Engineer: The surface this antibody Fv covers is a patch of strands and loops, rich in basic and aromatic side chains, on a DUF7678 domain-containing protein from unclassified Neglectibacter.

The target sequence is: MCRGWFKGTIGKYSYSAKVYDTPSRFGINHGRVSKLAIYDEDKRRREGWEAACIVNYDRGWDVRPKDKEAKDVLKSLLPE

The starting design is: VH: EVQLQESGAELMKPGASVKISCKATGYTSDDNIFEWIKQRPGHSLEWIGEIEASSGKIYYNEKVKGKVTFTADASSNTAYMQLSSLTSEDSAVYYCAREIEDILYWGQGTTLTVSS VL: DIELTQSPATLSVTPGDSVSLSCRASQSISNFLHWYQQKSHESPRLLIKYANQLESGIPSRFSGSGSGTDFTLSINSVETEDFGVYFCQQVYDILLTFGGGTKLDIK

Predicted complex (target, then binder):
């Protein structure tokens, strides 16, 4: 996967990610993903962006996944 | 190609404050991360901290808390480090560096001399 | 903080000798280690990134090895322009640290 910004959806969730060329001290699990935001789009339409945020990583955790569903969505977005 | 230009050498008295600038030109990532490193004569490199100019996100070395303040102007791609309450222990060369994916691109250094 | 311990502190050699410089980390840092050369009154110059990747423009007589906690910078057949101080840097932690340096002197 090339470096850059990537956006997309998985089911009802939208995401945006910043990916480096190489593993980094800023990456999730010392990987290549240095920024990641995941939103529940159903909740976003009802309650706005802040309430919808289930994951936010910006060179460090701002919003950690709080339940198994959030953790599973996060795991599905991290390269292996 | 990233190039950095730091402000010129400073001669200061104890108790004063100084602000060192660092302007980056050439290739820049959208992260705009600037690192600051101190080197006293005959000593190793000591990381002071970093600022992401675009977001204002800052990390300080805990050993320099209260001594330094980082600011940045993303539109001019310039970072600033202010040192307060200067003592002779602050006499050093201060490097700025642009950080791109964990690689540092170094400025020429700013020599600060604090003497009575 | 992750401490980096470099040894020896000073190494005196004759041009043409081959040398190895050690950097040891206080915890595993995988391959997140860079090597720099610094000559008097100059900024550090990147030599090796990520333990063993030679930076573009650096002579092939320089090489790096190791992972985890033990790292080595090797110079095969030292040249006169190689004298100076060599630093390791870990980029594993958000809080960056440098080793104390090894001074490479002419004998």
């Amino acid at each position: 996967m090339c470096r850059g910004w990537f956006k997309g959806t998985i089911g009802k969730y939208s995401y945006s990610a910043k990916v480096y060329d190489t593993p980094s001290r800023f990456g999730i699990n010392h990987g290549r993903v240095s920024k990641l935001a995941i939103y529940d789009e159903d909740k976003r339409r009802r309650e706005g962006w802040e309430a919808a945020c289930i994951v936010n990583y910006d060179r460090g955790w701002d919003v950690r996944p709080k339940d198994k569903e959030a953790k599973d969505v996060l795991k599905s977005l991290l390269p292996e | 190609e990233v190039q950095l230009q730091e402000s010129g050498a400073e001669l200061m008295k104890p108790g004063a404050s100084v602000k060192i600038s660092c302007k980056a030109t050439g290739y820049t990532s959208d992260d705009n991360i600037f690192e600051w490193i101190k080197q006293r004569p005959g000593h190793s490199l000591e990381w002071i901290g970093e600022i992401e100019a675009s977001s204002g996100k800052i990390y300080y070395n805990e050993k320099v808390k209260g001594k330094v303040t980082f600011t940045a102007d993303a539109s001019s791609n310039t970072a600033y480090m202010q040192l307060s309450s200067l003592t002779s222990e602050d006499s050093a060369v201060y490097y700025c560096a642009r950080e791109i994916e964990d690689i540092l691109y170094w400025g020429q250094g700013t020599t600060l001399t604090v003497s009575s | 903080d992750i401490e980096l311990t470099q040894s020896p502190a000073t190494l005196s050699v004759t041009p043409g000798d081959s040398v190895s410089l050690s950097c040891r980390a206080s915890q595993s840092i995988s391959n997140f280690l860079h090597w720099y050369q610094q000559k008097s009154h100059e900024s550090p110059r990147l030599l090796i990134k990520y333990a063993n990747q030679l930076e573009s423009g650096i002579p092939s007589r320089f090489s790096g090895s190791g992972s985890g906690t033990d790292f080595t910078l090797s110079i095969n057949s030292v040249e006169t322009e190689d004298f100076g101080v060599y630093f390791c840097q870990q980029v594993y932690d958000i809080l960056l640290t440098f080793g104390g340096g090894t001074k490479l002197d002419i004998k």

How do they meet?

Analyst: All structures and binding effects here come from computer prediction, not laboratory measurement. Numbering runs sequentially along each chain, without an antibody scheme.

Heavy-chain D30, D31 and E52 face the target's K18, K35 and R59. Heavy-chain E35, E50 and D102 pair with target R25, and heavy-chain E101 with target R3. Light-chain F32, Y92, I94 and L96 lie along the target loop from P23 to H30.

Engineer: Would heavy-chain N32D + S55N + light-chain E55L strengthen the grip on the target?

Analyst: Yes, predicted binding strengthens, making this the working design. Heavy-chain N55 grazes target K35 and D58, where serine has no stable contact. The other changed positions stay off the target. Heavy-chain D31 and I33 gain packing against target Y20 and F26, though D31 loses its salt bridge to target K35. No single change can take the credit.

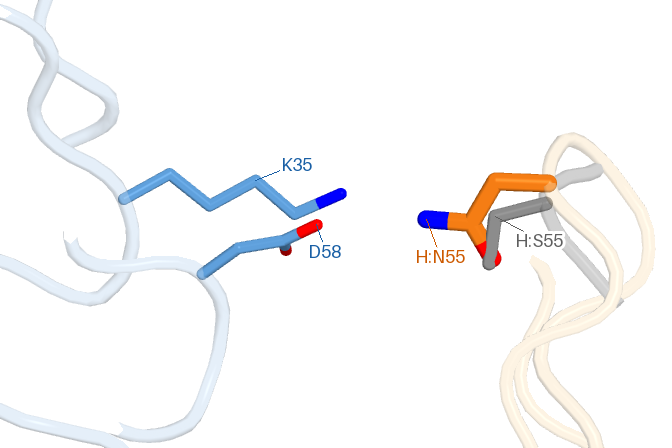
Heavy-chain S55N beside target K35 and D58, with the old side chain gray, the new one orange and target residues blue. The close-ups each come from a single predicted structure, whose polar contacts are dashed; a bond that most other predictions lack is treated as absent in the text.

Engineer: Tell me if heavy-chain E52Y + E99Y + E101D compromises binding.

Analyst: Yes, predicted binding is badly compromised, and the working design stands. The three glutamates form salt bridges with target K35, R59, R25 and R3. Removing two charges and shortening the third side chain may disrupt that network, but the mutant has no reliable placement to inspect.

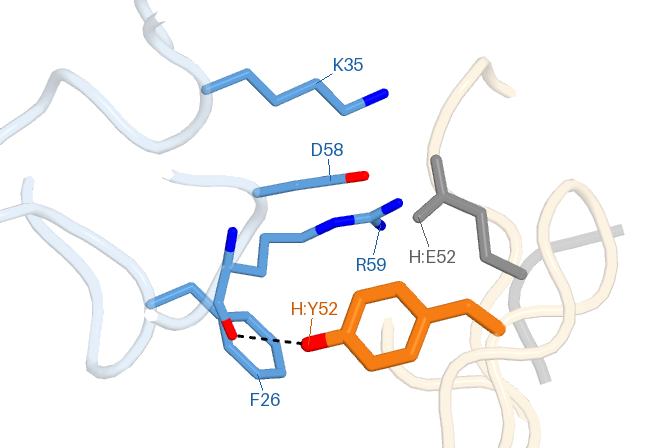
Heavy-chain E52Y with target F26, K35, D58 and R59.

Engineer: Would ordering just heavy-chain E52Y + E99Y give me a better binder?

Analyst: No, a far worse one is predicted, again without a dependable pose. Keeping heavy-chain E101 does not make up for replacing the glutamates that pair with target K35, R59 and R25.

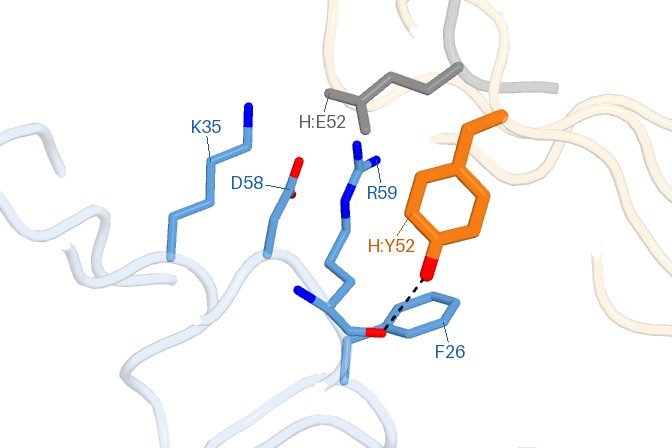
Heavy-chain E52Y near target F26, K35, D58 and R59.

Engineer: In what direction, if any, would heavy-chain E52Q + N55K + light-chain Y92E move binding?

Analyst: Sharply downward, by prediction. Glutamine removes a charge paired with target K35 and R59, lysine adds a positive charge near K35, and glutamate replaces a ring resting on target H30. Any of these could hurt, but the new contacts are too uncertain to read.

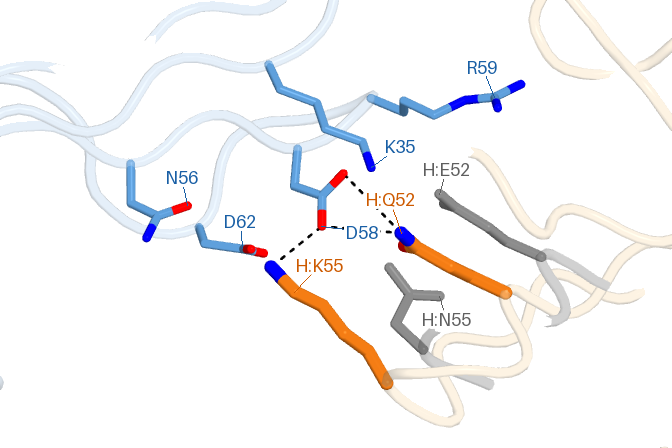
Heavy-chain E52Q + N55K with target K35, D58, R59 and D62.

Engineer: Characterise the binding outcome of heavy-chain E52Y + E99Y + L104P.

Analyst: Predicted binding improves, and all three changes carry forward. In place of salt bridges, heavy-chain Y52 lies against target R59 and hydrogen-bonds to its backbone, while heavy-chain Y99 hydrogen-bonds to target R25 and rests on F26. Heavy-chain D32 and K57 gain salt bridges to target R59 and D62.

The tyrosines fare badly alone, so L104P makes the difference. Neither leucine nor proline holds the target there; proline's restricted backbone may shape the loop to accommodate the rings.

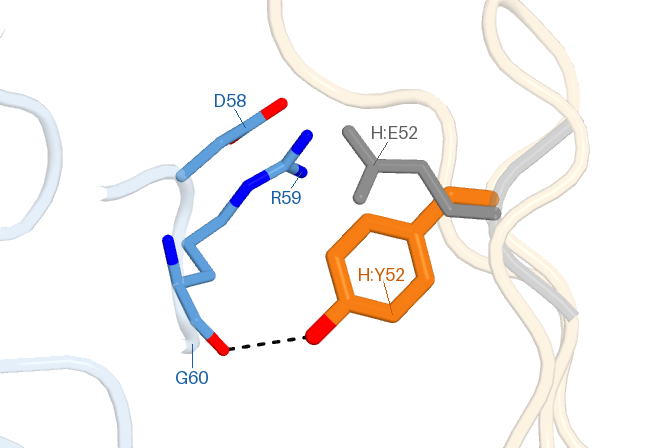
Heavy-chain E52Y with target D58, R59 and G60, the old binder laid onto the new pose.

Engineer: Give a verdict on heavy-chain I100V + E101D: tighter, looser or the same?

Analyst: About the same in the prediction, so neither is kept. Heavy-chain position 100 stays off the target. The shorter aspartate gives up the salt bridge to target R3 and packing against Y20, merely brushing K18. New hydrogen bonds from heavy-chain D31 and N55 may compensate.

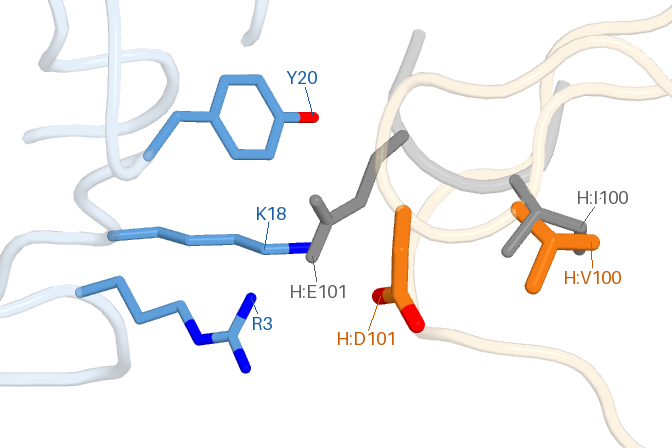
Heavy-chain I100V + E101D with target R3, K18 and Y20.

Engineer: Would heavy-chain D30S + E35M + light-chain Y50W strengthen the grip?

Analyst: No, the predicted grip is much weaker, with no trustworthy pose. The changes remove acids paired with target K18 and R25, plus a tyrosine that hydrogen-bonds to target S24 and the R25 backbone. Losing those polar partners is a plausible cause, though their shares cannot be separated.

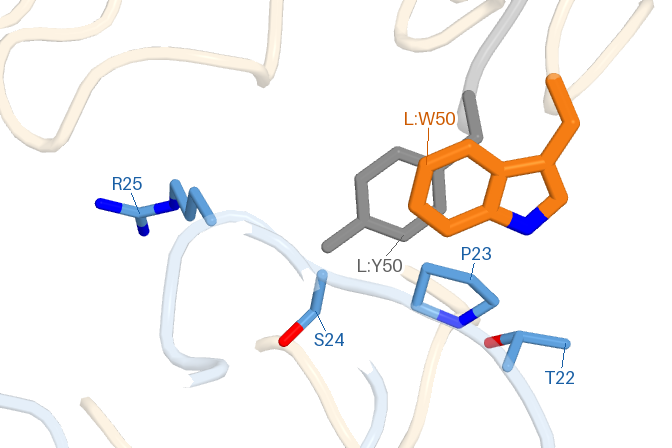
Light-chain Y50W with target T22, P23, S24 and R25.

Engineer: Tell me if heavy-chain S29D + Y52H compromises binding.

Analyst: It doesn't; predicted binding strengthens, and both join the working design. The direct contacts do not explain it: heavy-chain position 29 holds nothing before or after, and histidine only skims target R59, where tyrosine packs and hydrogen-bonds. The benefit may be indirect, as heavy-chain D30 settles against target K18, and heavy-chain D31 and N55 gain hydrogen bonds to target Y20 and D58.

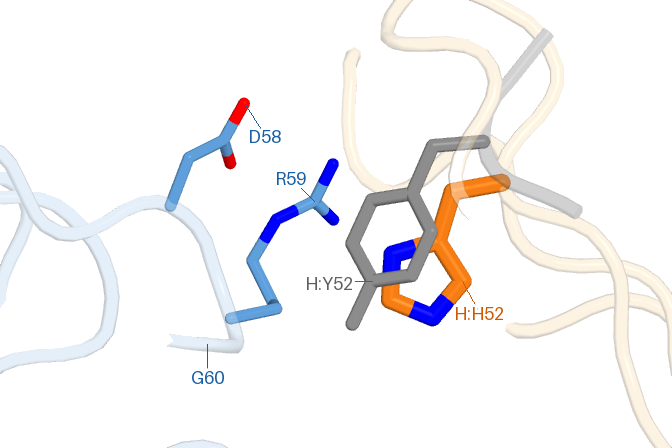
Heavy-chain Y52H with target D58, R59 and G60.

Engineer: Would ordering heavy-chain D30F + I33V + light-chain F32Y give me a better binder?

Analyst: No, it is predicted to be far worse and cannot be placed reliably. Heavy-chain D30 hydrogen-bonds to target W5 and pairs with K18 and K35, which a phenylalanine side chain cannot reproduce. The other changes may also disturb packing against target F26, R59 and the loop around S24.

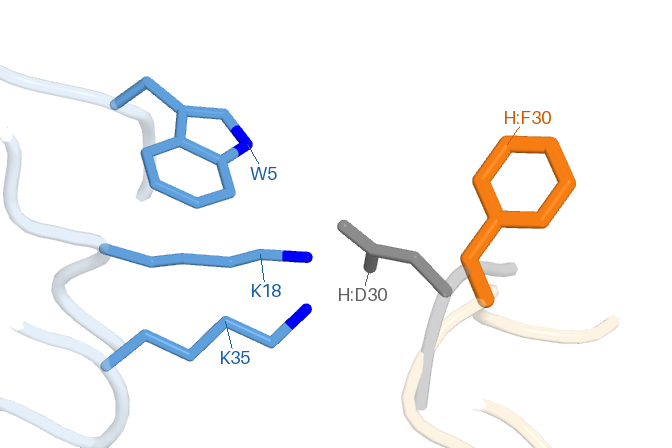
Heavy-chain D30F with target W5, K18 and K35.

Engineer: Which way, if any, would heavy-chain E101W + light-chain Y50H + V91D move binding?

Analyst: Steeply downward, in the model. Tryptophan spreads over target Y20, F26 and their neighbours but forfeits the R3 salt bridge. Histidine loses the tyrosine's hydrogen bonds to target S24 and R25, while aspartate, like valine, just packs against R25. Heavy-chain D30 also lets go of target W5. Broad packing seems a poor trade for specific polar contacts.

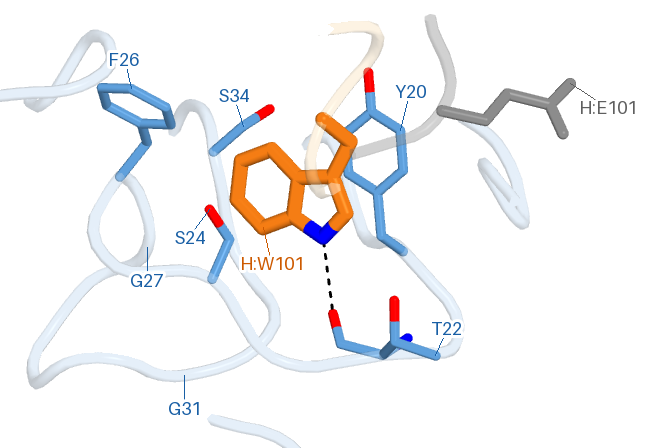
Heavy-chain E101W with target Y20, T22, S24 and F26, the old binder laid onto the new pose.

Engineer: Characterise the outcome of heavy-chain D31E + Y99A + light-chain Y92L.

Analyst: Predicted binding is severely impaired. Glutamate keeps the salt bridges to target K18 and R59, and leucine keeps the contacts with target H30. Alanine, however, loses both the hydrogen bond to target R25 and the packing against F26. That makes it the likeliest cause, although heavy-chain D32 also loses its bridge to target R59.

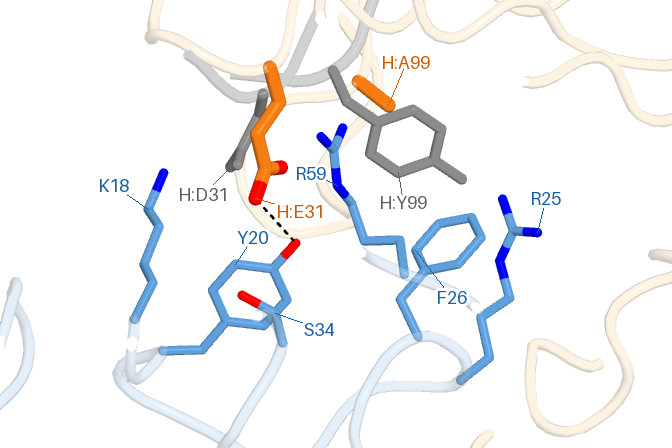
Heavy-chain D31E + Y99A with target K18, Y20, R25, F26 and R59.

Engineer: Your verdict on heavy-chain F34Y + E101D: tighter, looser or the same?

Analyst: Tighter, as modelled, so both carry forward. Heavy-chain position 34 has no lasting target contact either way. This time aspartate keeps the salt bridge to target R3, so its reach seems to depend on its surroundings. Heavy-chain D31 loses a bridge to target R59, and the contacts leave the gain unexplained.

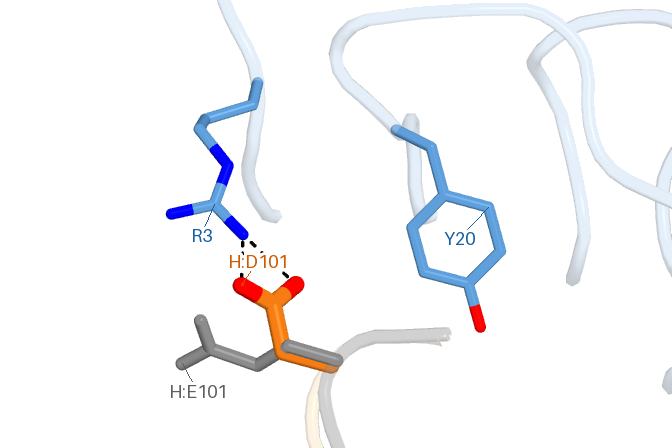
Heavy-chain E101D with target R3 and Y20.

Engineer: Would heavy-chain D30E + D102F strengthen the grip?

Analyst: No, the predicted grip weakens. The longer glutamate still pairs with target K18 and K35 but loses hydrogen bonds to W5 and K35. Phenylalanine packs more widely than aspartate yet drops the hydrogen bond to target S24. Hydrogen-bond geometry may matter here beyond charge or contact area.

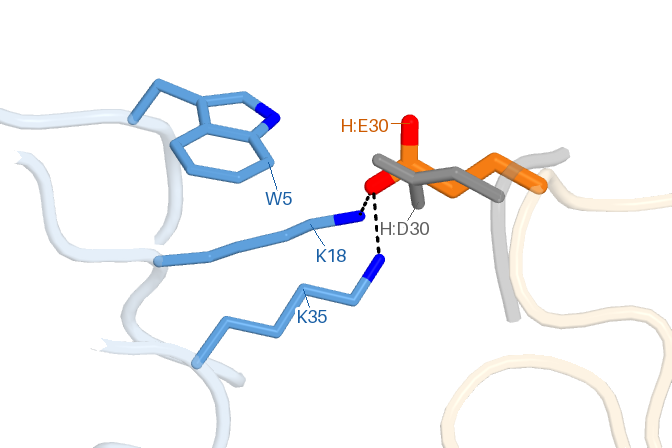
Heavy-chain D30E with target W5, K18 and K35.

Engineer: Tell me if heavy-chain D102M + light-chain F32D compromises binding.

Analyst: Yes, heavily, according to the prediction. Methionine trades the hydrogen bond to target S24 for packing against F26. Light-chain F32 covers target P23, S24, R25 and H30, whereas aspartate holds none of them. That stretch appears to favor a broad ring over a small acid, despite the nearby arginine.

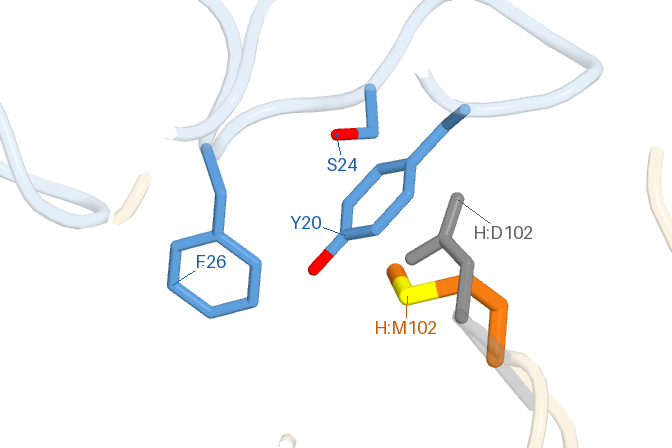
Heavy-chain D102M with target Y20, S24 and F26.

Engineer: Would ordering heavy-chain H52T + D101E + P104E give me a better binder?

Analyst: No, expect a far worse one, with no credible pose. The histidine only brushes target D58 and R59, and glutamate at heavy-chain 101 reaches target R3 in earlier designs. Suspicion therefore falls on losing the proline, given its earlier effect, though this mutant does not isolate it.

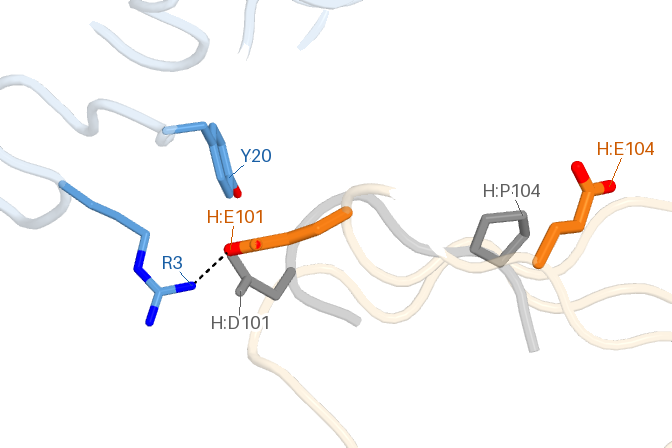
Heavy-chain D101E + P104E with target R3 and Y20.

Engineer: In what direction, if any, would heavy-chain Y99E + light-chain I94D + L96S move binding?

Analyst: Far downward, by prediction. Glutamate replaces the tyrosine's hydrogen bond to target R25 with a salt bridge and still meets F26. But R25 loses the packing from light-chain L96 and a faint touch from light-chain I94. Extra charge apparently cannot replace that arginine's nonpolar surroundings.

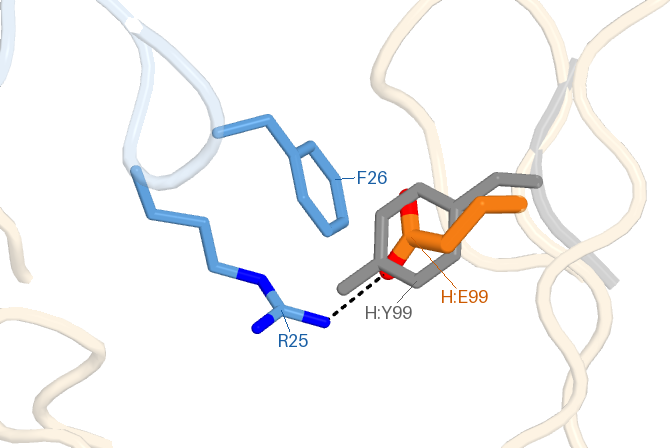
Heavy-chain Y99E with target R25 and F26.

Engineer: Characterise the outcome of heavy-chain Y99F + light-chain Y50I + L96Y.

Analyst: Computed binding is greatly impaired. Phenylalanine, lacking the hydroxyl, holds neither target R25 nor F26. Isoleucine loses the hydrogen bonds to target S24 and R25, only grazing T22 and P23. Light-chain Y96 adds a hydrogen bond to target R25, seemingly too little to offset those losses.

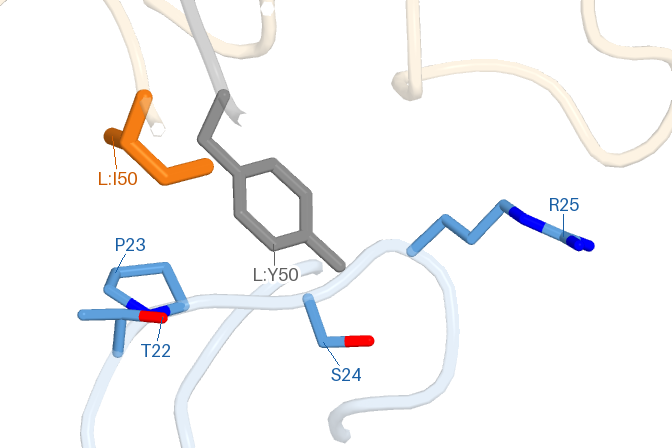
Light-chain Y50I with target T22, P23, S24 and R25.

Engineer: Which design comes out best overall?

Analyst: The one with heavy-chain S29D + N32D + F34Y + E52H + S55N + E99Y + E101D + L104P + light-chain E55L. It is predicted to bind far better than the start, with a confidently modelled interface.

Its sequence is: VH: EVQLQESGAELMKPGASVKISCKATGYTDDDDIYEWIKQRPGHSLEWIGEIHASNGKIYYNEKVKGKVTFTADASSNTAYMQLSSLTSEDSAVYYCARYIDDIPYWGQGTTLTVSS VL: DIELTQSPATLSVTPGDSVSLSCRASQSISNFLHWYQQKSHESPRLLIKYANQLLSGIPSRFSGSGSGTDFTLSINSVETEDFGVYFCQQVYDILLTFGGGTKLDIK

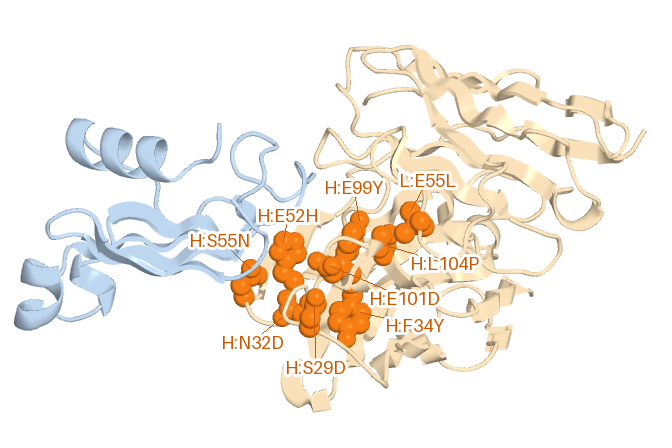
The whole final complex, target pale blue and binder pale orange, with side chains that differ from the start as orange spheres.

Engineer: So what does this target want from a binder?

Analyst: The predictions favor acids facing its basic residues: heavy-chain D30 and D31 at target K18, with D30 also reaching target K35 and W5; heavy-chain D32 at target R59; heavy-chain D101 at target R3; and heavy-chain E35 and E50 at target R25. The target's acidic edge, D58 and D62, takes polar heavy-chain N55 and basic K57.

Around target R25 they favor rings, nonpolar packing and hydrogen bonds. Heavy-chain Y99 and I33 meet target F26, light-chain F32 and Y92 meet target H30, and light-chain V91 and L96 flank the arginine. Light-chain Y50 and heavy-chain D102 hydrogen-bond to target S24. Behind these contacts, heavy-chain P104 appears to support the arrangement.

They disfavor trading hydrogen bonds for hydrophobic bulk, replacing light-chain packing residues with acids, and altering heavy-chain D30, Y99 or P104 once these are in place. Those cautions come from combined changes, so each position's share remains an inference.